# Side-chain changes in a minibinder against Bacillus subtilis YqjB

The target, the catalytic domain of the putative L,D-transpeptidase YqjB: PYVIVNKRTNELAVILDNKVEGVYSVATGKTDDLTPEGEFSVTVKAENPYYRKKNIEGGSPDNPLGARWIGFDAKGTDGRIYGIHGTNREESVGKFVSNGCIRMHNDEVVHLFQTIPVGTRVLIT

The starting binder, 79 residues long: MSELERLYDRLIEVLFENYGPENEEFLERMRRARRGNALELMREIYRYIAADPNYIFGVDFLEPEDFEVYEAFLRIVRQ

Structure prediction before any mutation:
């Protein structure tokens, strides 16, 4: 499978066997330069990611990472900096509001997580 | 103090600012370690982080200067 993120429309498309499996609304960076463009790979996946800075448990309704983390290796990083993740602010999805990560509705990122393995290509345009 | 040792000290502070309770003992040990072998210590830290898929920062939640420190760390340990 592979994933295409269109920053102009704030849409994420999942491609399986050359067919569009689904198209999902996302939040991306406040400005065009914040969410990196290019082709990357999924390198880290975590269920119920822990929000370490404020010690907020994975799965908590207060956790801004939401239900899943799907990290990719943008800008030479290791999938722990940039990623596709859920949210504790569902109303932000569809908007240009992040500092670079890609936010999805929690139910949709759970589905994406089940669909794509580590190594999946992520194209961000 | 060498550039590598200075980066190590900055890295430890970044990690403490972004740690969970389960990591406190490890990070204290790394903070107290002798810095004369900073490269080997950074590689030990990377192995620790790499073993935990839930060790996540998120760029939305990381100060720009801390991101620069982590990025430099990754360049060194992934050579």
């Amino acid at each position: 499978p592979y994933v295409i993120v269109n920053k102009r429309t704030n849409e994420l498309a999942v491609i399986l066997d050359n067919k569009v499996e689904g198209v999902y609304s996302v939040a991306t960076g406040k400005t065009d330069d914040l969410t990196p463009e290019g082709e990357f790979s999924v390198t880290v996946k975590a269920e119920n990611p822990y929000y370490r800075k404020k010690n907020i448990e994975g799965g908590s309704p207060d956790n801004p990472l939401g239900a899943r983390w799907i990290g990719f290796d943008a800008k030479g990083t290791d999938g722990r900096i940039y990623g596709i993740h859920g949210t504790n602010r569902e109303e932000s999805v569809g908007k240009f509001v992040s500092n670079g990560c890609i936010r999805m509705h929690n139910d949709e990122v759970v589905h994406l997580f089940q669909t794509i393995p580590v190594g999946t290509r992520v194209l961000i345009t | 103090m060498s550039e590598l040792e200075r980066l190590y000290d900055r890295l430890i502070e970044v990690l403490f600012e972004n740690y969970g309770p389960e990591n406190e003992e490890f990070l204290e040990r790394m903070r107290r370690a002798r810095r004369g072998n900073a490269l080997e210590l950074m590689r030990e830290i990377y192995r620790y982080i790499a073993a935990d898929p839930n060790y996540i920062f998120g760029v939305d939640f990381l100060e720009p200067e801390d991101f620069e420190v982590y990025e430099a760390f990754l360049r060194i340990v992934r050579q």

A long binder loop runs along target Arg80 and Ile81, passes Leu65 and Trp69, and reaches the target's Ser98 to Cys101 segment, near His85 and Arg103. Binder helix 4 lies against target Thr77 and Asp78, while helix 2 approaches target Arg52. All structures and binding outcomes here are computed predictions, not experimental results.

Each variant is built on and compared with the parent sequence, the best design up to that point. Changes carry forward only when a variant becomes the parent.

## Tyr19Glu and Asp52Glu

Together, Tyr19Glu and Asp52Glu are predicted to make the binder inferior to the parent sequence. In the binder loop, Asp52 forms a salt bridge with target Arg52. The longer glutamate loses it, keeping only a backbone hydrogen bond to target Arg80. Position 19 in helix 1 stays peripheral. Binder Glu22 also loses its bridge to Arg52, and a new one between binder Glu17 and target Lys53 apparently does not compensate.

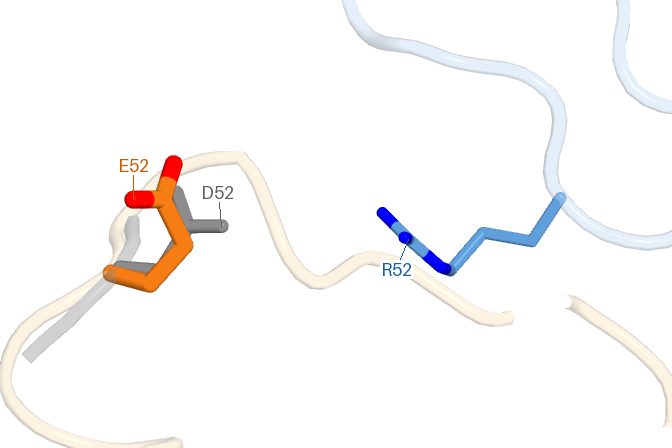
Asp52Glu beside target Arg52, with the old side chain gray, the new one orange and the target blue. Dashes in these pictures mark polar contacts in a single prediction; the discussion ignores those that don't recur across predictions.

## Tyr19Met, Glu22Asp and Leu74Phe

By the model's reckoning, the variant with Tyr19Met, Glu22Asp and Leu74Phe is a stronger binder, and it becomes the parent sequence. On helix 4, Phe74 keeps leucine's contacts with target Thr77 and Asp78 and also reaches Ile81. Met19 remains marginal, Asp22 gives up the salt bridge to target Arg52, and binder Tyr46 replaces Tyr70 as a hydrogen-bond partner of target Asp78. The ring's broader packing is a plausible benefit, but no change is tested alone.

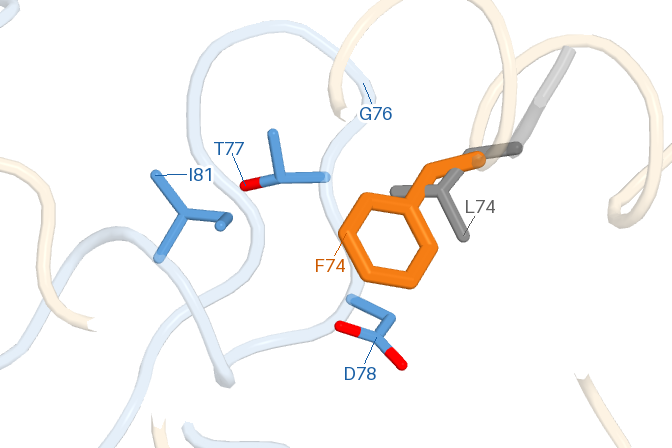
Leu74Phe with target Gly76, Thr77, Asp78 and Ile81.

## Pro53Gly and Val59Ala

Modeled here are Pro53Gly and Val59Ala, which appear to impair binding slightly. Binder Ala59 preserves valine's backbone pairing with target Ile81 and its packing against Ile81 and Tyr82, but falls short of target Gly100 and Cys101. Position 53 hardly meets the target in either form. The small cost could reflect lost packing, a more flexible loop, or both.

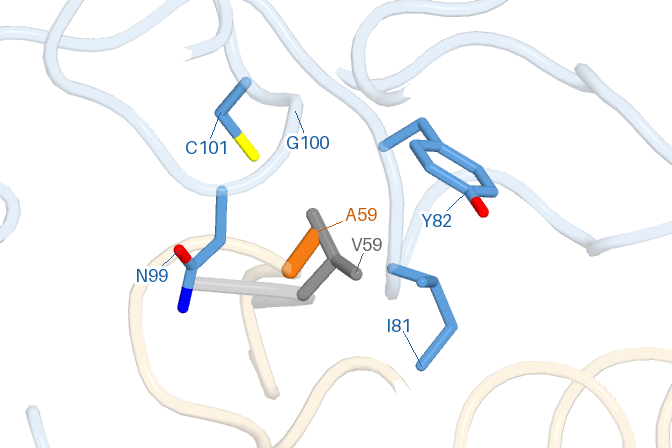
Val59Ala among target Ile81, Tyr82, Gly100 and Cys101.

## Asp60Glu

Judged against the parent sequence, Asp60Glu confers diminished predicted binding. Binder Asp60 hydrogen-bonds to the backbone of target Asn99, Gly100 and Cys101 and pairs with Arg103. Glutamate keeps the salt bridge and reaches target His85, but its side chain loses those backbone bonds. The extra methylene probably carries the carboxylate out of position, so charge alone seems insufficient.

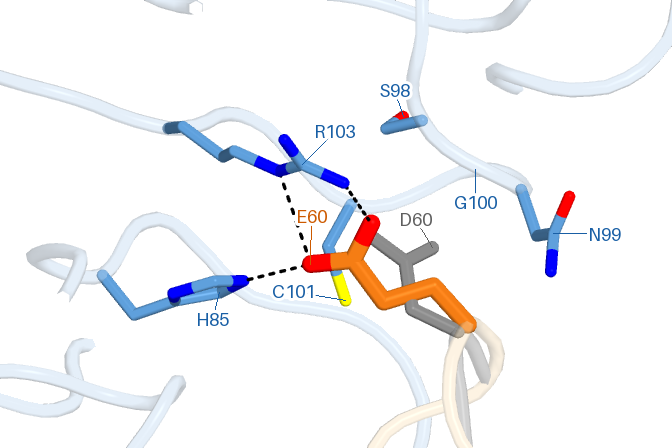
Asp60Glu with target His85, Ser98 to Cys101, and Arg103.

## Ile56Asp and Phe74Asn

Ile56Asp with Phe74Asn is expected to make the binder far inferior to the parent sequence. Loop residue Ile56 rests against target Leu65 and Trp69, whereas aspartate gains a hydrogen bond to Trp69 and leaves Leu65. Binder Asn74 similarly gains a bond to the target Asp78 backbone and leaves Ile81. The new bonds likely fail to repay the lost hydrophobic contact and the cost of stripping water from polar groups.

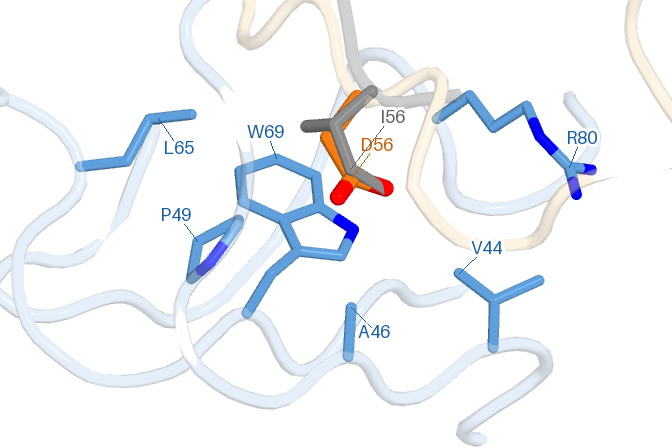
Ile56Asp near target Pro49, Leu65, Trp69 and Arg80.

## Asn54Tyr

The model rates the Asn54Tyr variant a much weaker binder than the parent sequence. Binder Asn54 hydrogen-bonds to the backbone of target Asn48 and Tyr50, lies against Pro49, and bonds through its own backbone to target Arg52. Tyrosine trades all of this for packing against target Ala46 and Glu47. A compact amide appears to suit this exposed backbone far better than a bulky ring.

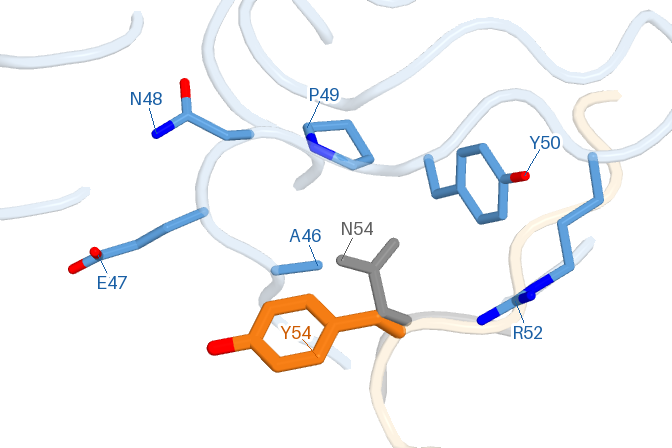
Asn54Tyr alongside target Ala46 to Tyr50 and Arg52.

## Tyr55Phe, Gly58Asp and Phe74Ile

Modeled together, Tyr55Phe, Gly58Asp and Phe74Ile appear to leave binding about the same, and the parent sequence stays. Binder Phe55 retains tyrosine's contacts with target Arg52 and Arg80, suggesting that these do not need the hydroxyl. Asp58 adds contact with target Leu65 and Trp69, while Ile74 loses target Ile81. Each change may be harmless, or gains and losses may cancel.

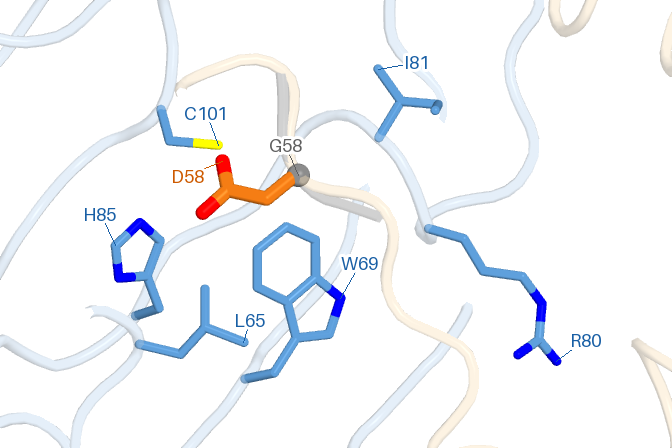
Gly58Asp with target Leu65, Trp69, Arg80 and Ile81.

## Pro53Val, Tyr55Trp and Asp60Leu

Relative to the parent sequence, Pro53Val, Tyr55Trp and Asp60Leu confer greatly diminished binding in the model. Binder Val53 and Trp55 both add contact with target Arg80. Leu60 touches target Pro64, but its hydrocarbon side chain can neither accept hydrogen bonds from the target backbone nor pair with Arg103. Losing the carboxylate is the likeliest cause, though the other changes may contribute.

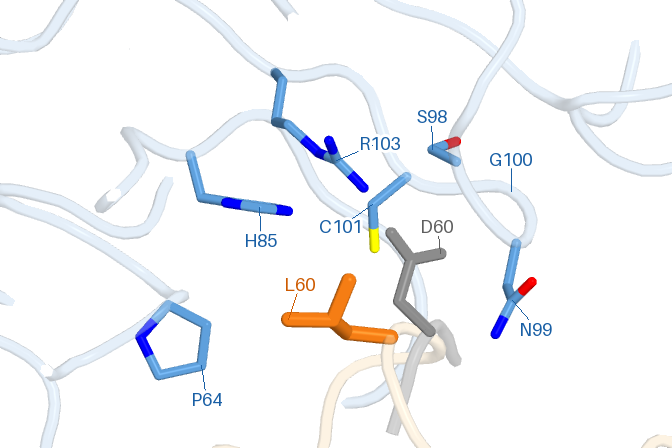
Asp60Leu among target Pro64, Ser98 to Cys101, and Arg103.

## Ile56Tyr, Gly58Tyr and Arg78Tyr

Ile56Tyr, Gly58Tyr and Arg78Tyr are predicted to leave the binder far inferior to the parent sequence. Tyr56 keeps target Trp69 but shifts from Leu65 toward Val44, Ala46 and Arg80. Tyr58 puts a ring against target Tyr51, Leu65 and Trp69, where glycine has no side chain, and Tyr78 on helix 4 adds target Thr77. Despite these contacts, neighboring rings may crowd the loop, and binder Ile49 and Asp52 both lose contacts with target Arg80.

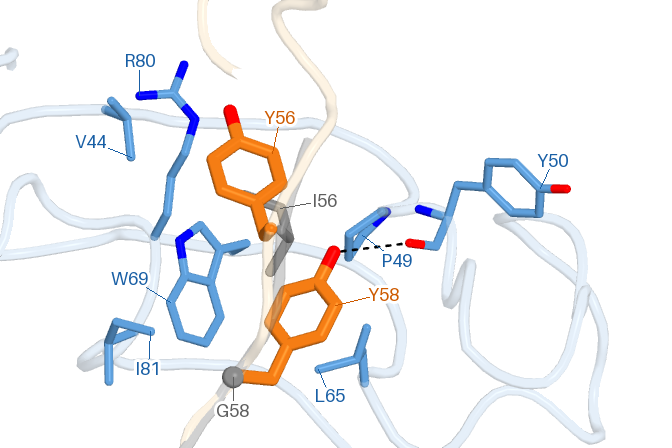
Ile56Tyr and Gly58Tyr with target Val44, Tyr50, Leu65, Trp69 and Arg80.

## Gly58Gln

By the model's estimate, the Gly58Gln variant binds more weakly than the parent sequence. Glutamine keeps the backbone pairing with target Arg80, touches Leu65, Trp69 and Cys101, and hydrogen-bonds to His85. Meanwhile, binder Ile56 loses target Leu65, and binder Val59 and Asp60 stop packing against target Cys101. The new side chain seems to make its contacts at its neighbors' expense.

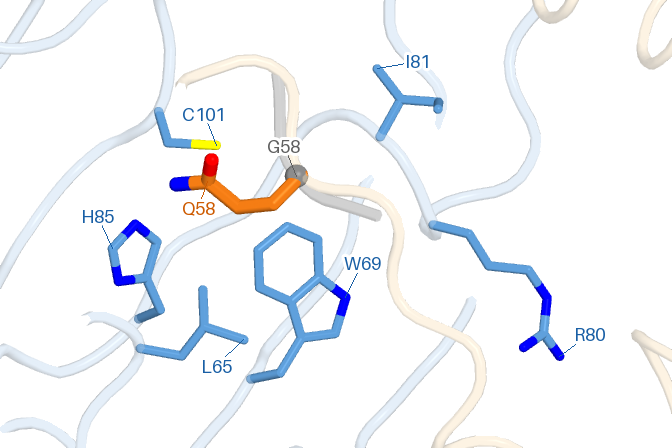
Gly58Gln among target Leu65, Trp69, His85 and Cys101.

## Phe67Val

The change modeled here is Phe67Val, which appears to enhance binding and is carried forward. On helix 4, Phe67 lies against target Ile81 and Tyr82, whereas valine only grazes Tyr82. Binder Glu71, one turn along, now meets target Lys75 and Thr77 and hydrogen-bonds to Tyr82. Removing the ring may let the helix settle more favorably, which would make the benefit indirect.

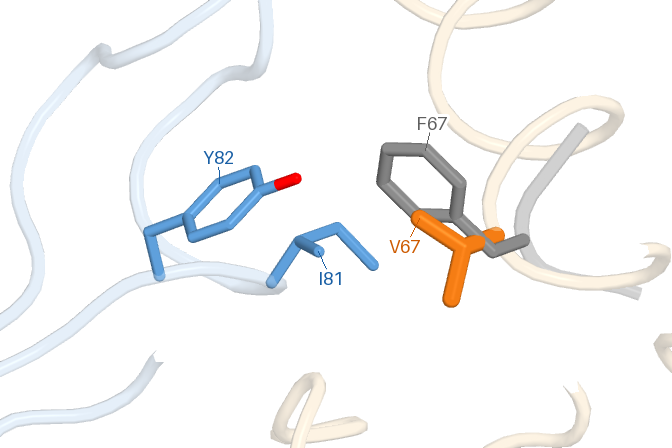
Phe67Val beside target Ile81 and Tyr82.

## Pro21Glu and Pro53Glu

Compared with the parent sequence, Pro21Glu and Pro53Glu reduce predicted binding. Glu21 in helix 2 stays against target Asn55 and adds a backbone hydrogen bond to it. Glu53, like proline, only skims target Val44 to Ala46 and Arg80. The contacts do not explain the decline, although the prolines may help hold the binder's shape.

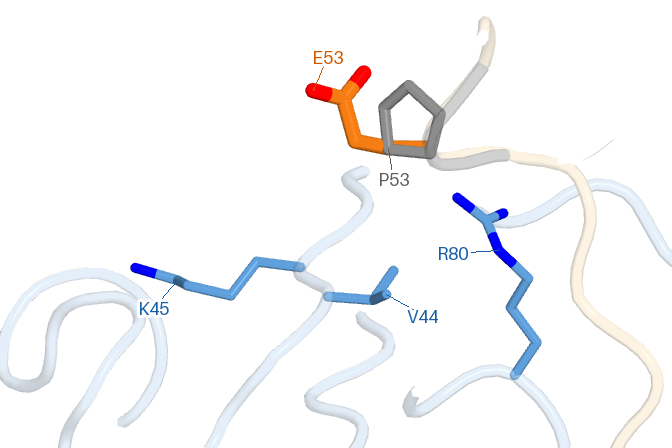
Pro53Glu near target Val44, Lys45 and Arg80.

## Asp52Gln, Gly58Gln and Arg75Tyr

Asp52Gln, Gly58Gln and Arg75Tyr are expected to make the binder much poorer than the parent sequence. Gln52 keeps the backbone bond to target Arg80. Gln58 again reaches target His85 while binder Ile56 loses target Leu65. On helix 4, Tyr75 forfeits arginine's hydrogen bond to the target Lys75 backbone and most contact with Gly76. That loss may compound the penalty seen with Gly58Gln alone.

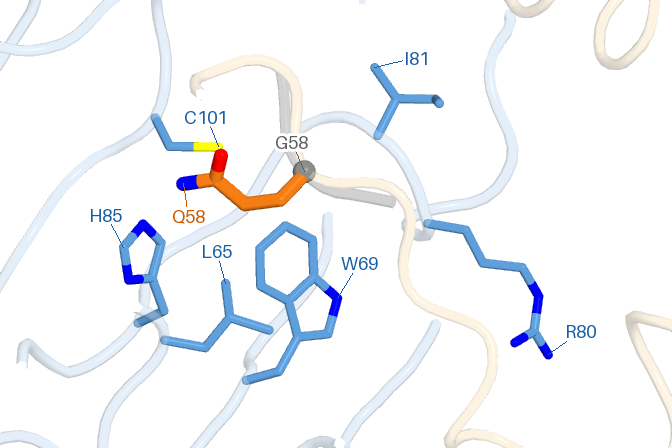
Gly58Gln with target Leu65, Trp69, Arg80, His85 and Cys101.

## Asn18Asp, Asp52Asn and Tyr70Met

The model finds the variant with Asn18Asp, Asp52Asn and Tyr70Met about as good a binder as the parent sequence, which is retained. Asp18 in helix 1 turns a glancing contact with target Lys53 into a salt bridge. Asn52 preserves the backbone bond to target Arg80, and Met70 rests against target Ile81 as tyrosine does. These conserved contacts fit the outcome, and the added bridge brings no evident net gain.

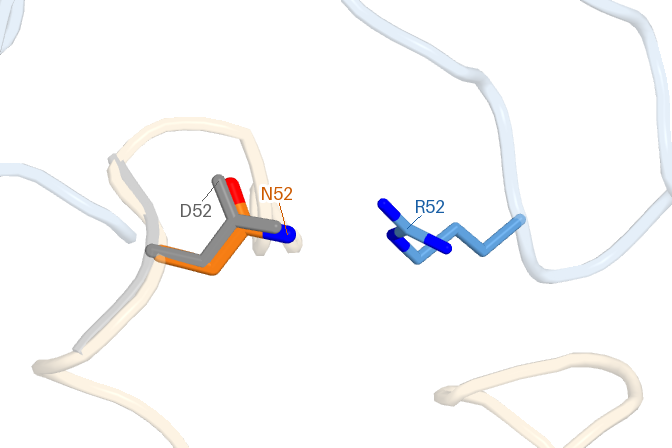
Asp52Asn beside target Arg52.

## Asp22Glu and Tyr70Met

Modeled as a pair, Asp22Glu and Tyr70Met appear to enhance binding slightly, and both are carried forward. Binder Asp22 only brushes target Tyr50, while the longer glutamate restores the starting salt bridge to target Arg52. Met70 maintains contact with target Ile81, and binder Glu63 gains a bridge to target Lys53. Glutamate's reach is a reasonable explanation, though its effect is not isolated.

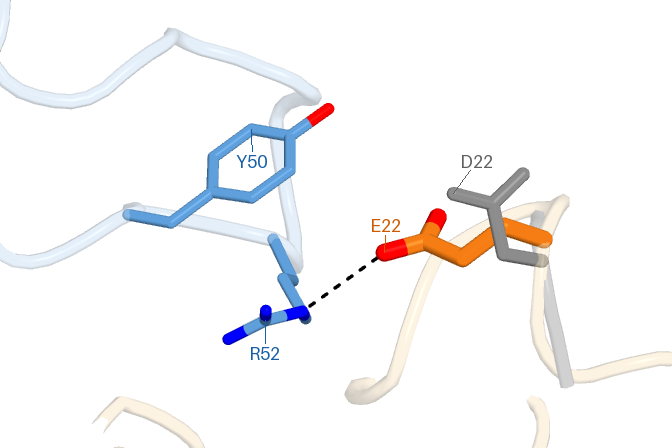
Asp22Glu with target Tyr50 and Arg52.

## Tyr46Lys and Asp60His

Judged against the parent sequence, Tyr46Lys and Asp60His lower computed binding. Tyr46 in helix 3 touches and hydrogen-bonds to target Asp78, but lysine finds no lasting partner despite its complementary charge. His60 stays by target Ser98 and Asn99, yet loses the bonds to Gly100 and Cys101 and the bridge to Arg103. Either change could account for the decline.

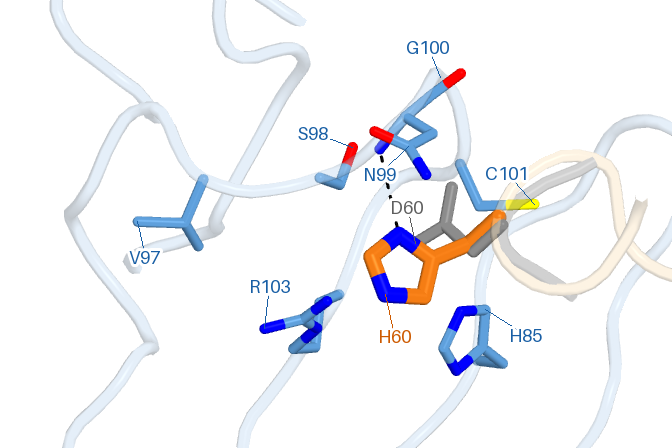
Asp60His among target His85, Val97 to Cys101, and Arg103.

## Ala50Gln, Asn54Trp and Phe57Tyr

Ala50Gln, Asn54Trp and Phe57Tyr are predicted to make the binder far inferior to the parent sequence. Gln50 remains peripheral, Trp54 keeps asparagine's partners, and Tyr57 adds packing against target Arg80. Elsewhere, binder Phe61 loses target His85 and binder Glu63 loses its bridge to target Lys53. The local contacts do not explain so large a drop, though strain from bulk at position 54 would agree with Asn54Tyr.

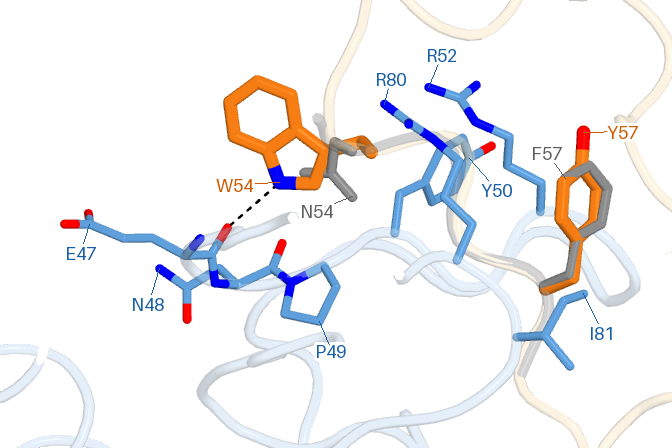
Asn54Trp and Phe57Tyr with target Glu47 to Tyr50, Arg52, Arg80 and Ile81.

## The resulting design and what the target favors

The best design overall carries Tyr19Met, Phe67Val, Tyr70Met and Leu74Phe, and is predicted to bind far better than the start: MSELERLYDRLIEVLFENMGPENEEFLERMRRARRGNALELMREIYRYIAADPNYIFGVDFLEPEDVEVMEAFFRIVRQ

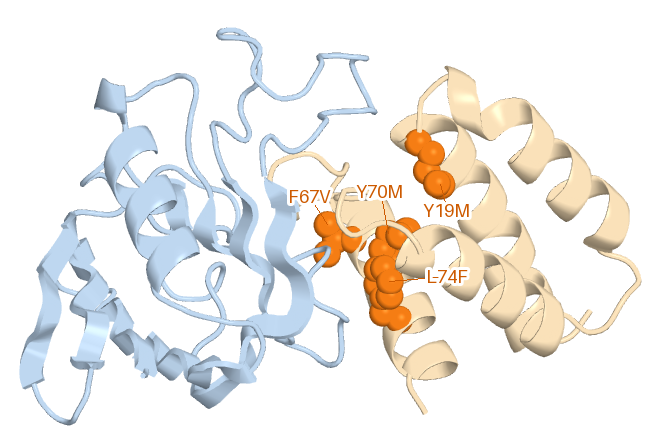
The whole final complex, with the target pale blue, the binder pale orange and side chains that differ from the start as orange spheres.

The predictions favor a binder loop whose residues 57 to 59 pair with the backbone of target Arg80 and Ile81, flanked by short polar side chains. Binder Asn54 suits the target backbone around Pro49, and Asp60 has the length and charge for target Asn99 to Cys101 and Arg103. Between them, moderately sized hydrophobic residues, Ile56 and Val59, appear preferable, though that evidence comes from combined changes. Glycine is the safest choice at 58, with aspartate tolerated in one combination.

On helix 4, the favored arrangement is a small valine at 67, with Phe74 and either methionine or tyrosine at 70 against target Ile81. Binder Tyr46 and Arg75 offer hydrogen bonds near target Asp78 and Lys75, and Glu22 reaches target Arg52.

The predictions disfavor large rings at binder position 54, longer or uncharged replacements for Asp60, and glutamine at 58. Combinations that put polar residues at 56 and 74, crowd 56 and 58 with rings, or remove Pro53 also fare worse, even when they add contacts.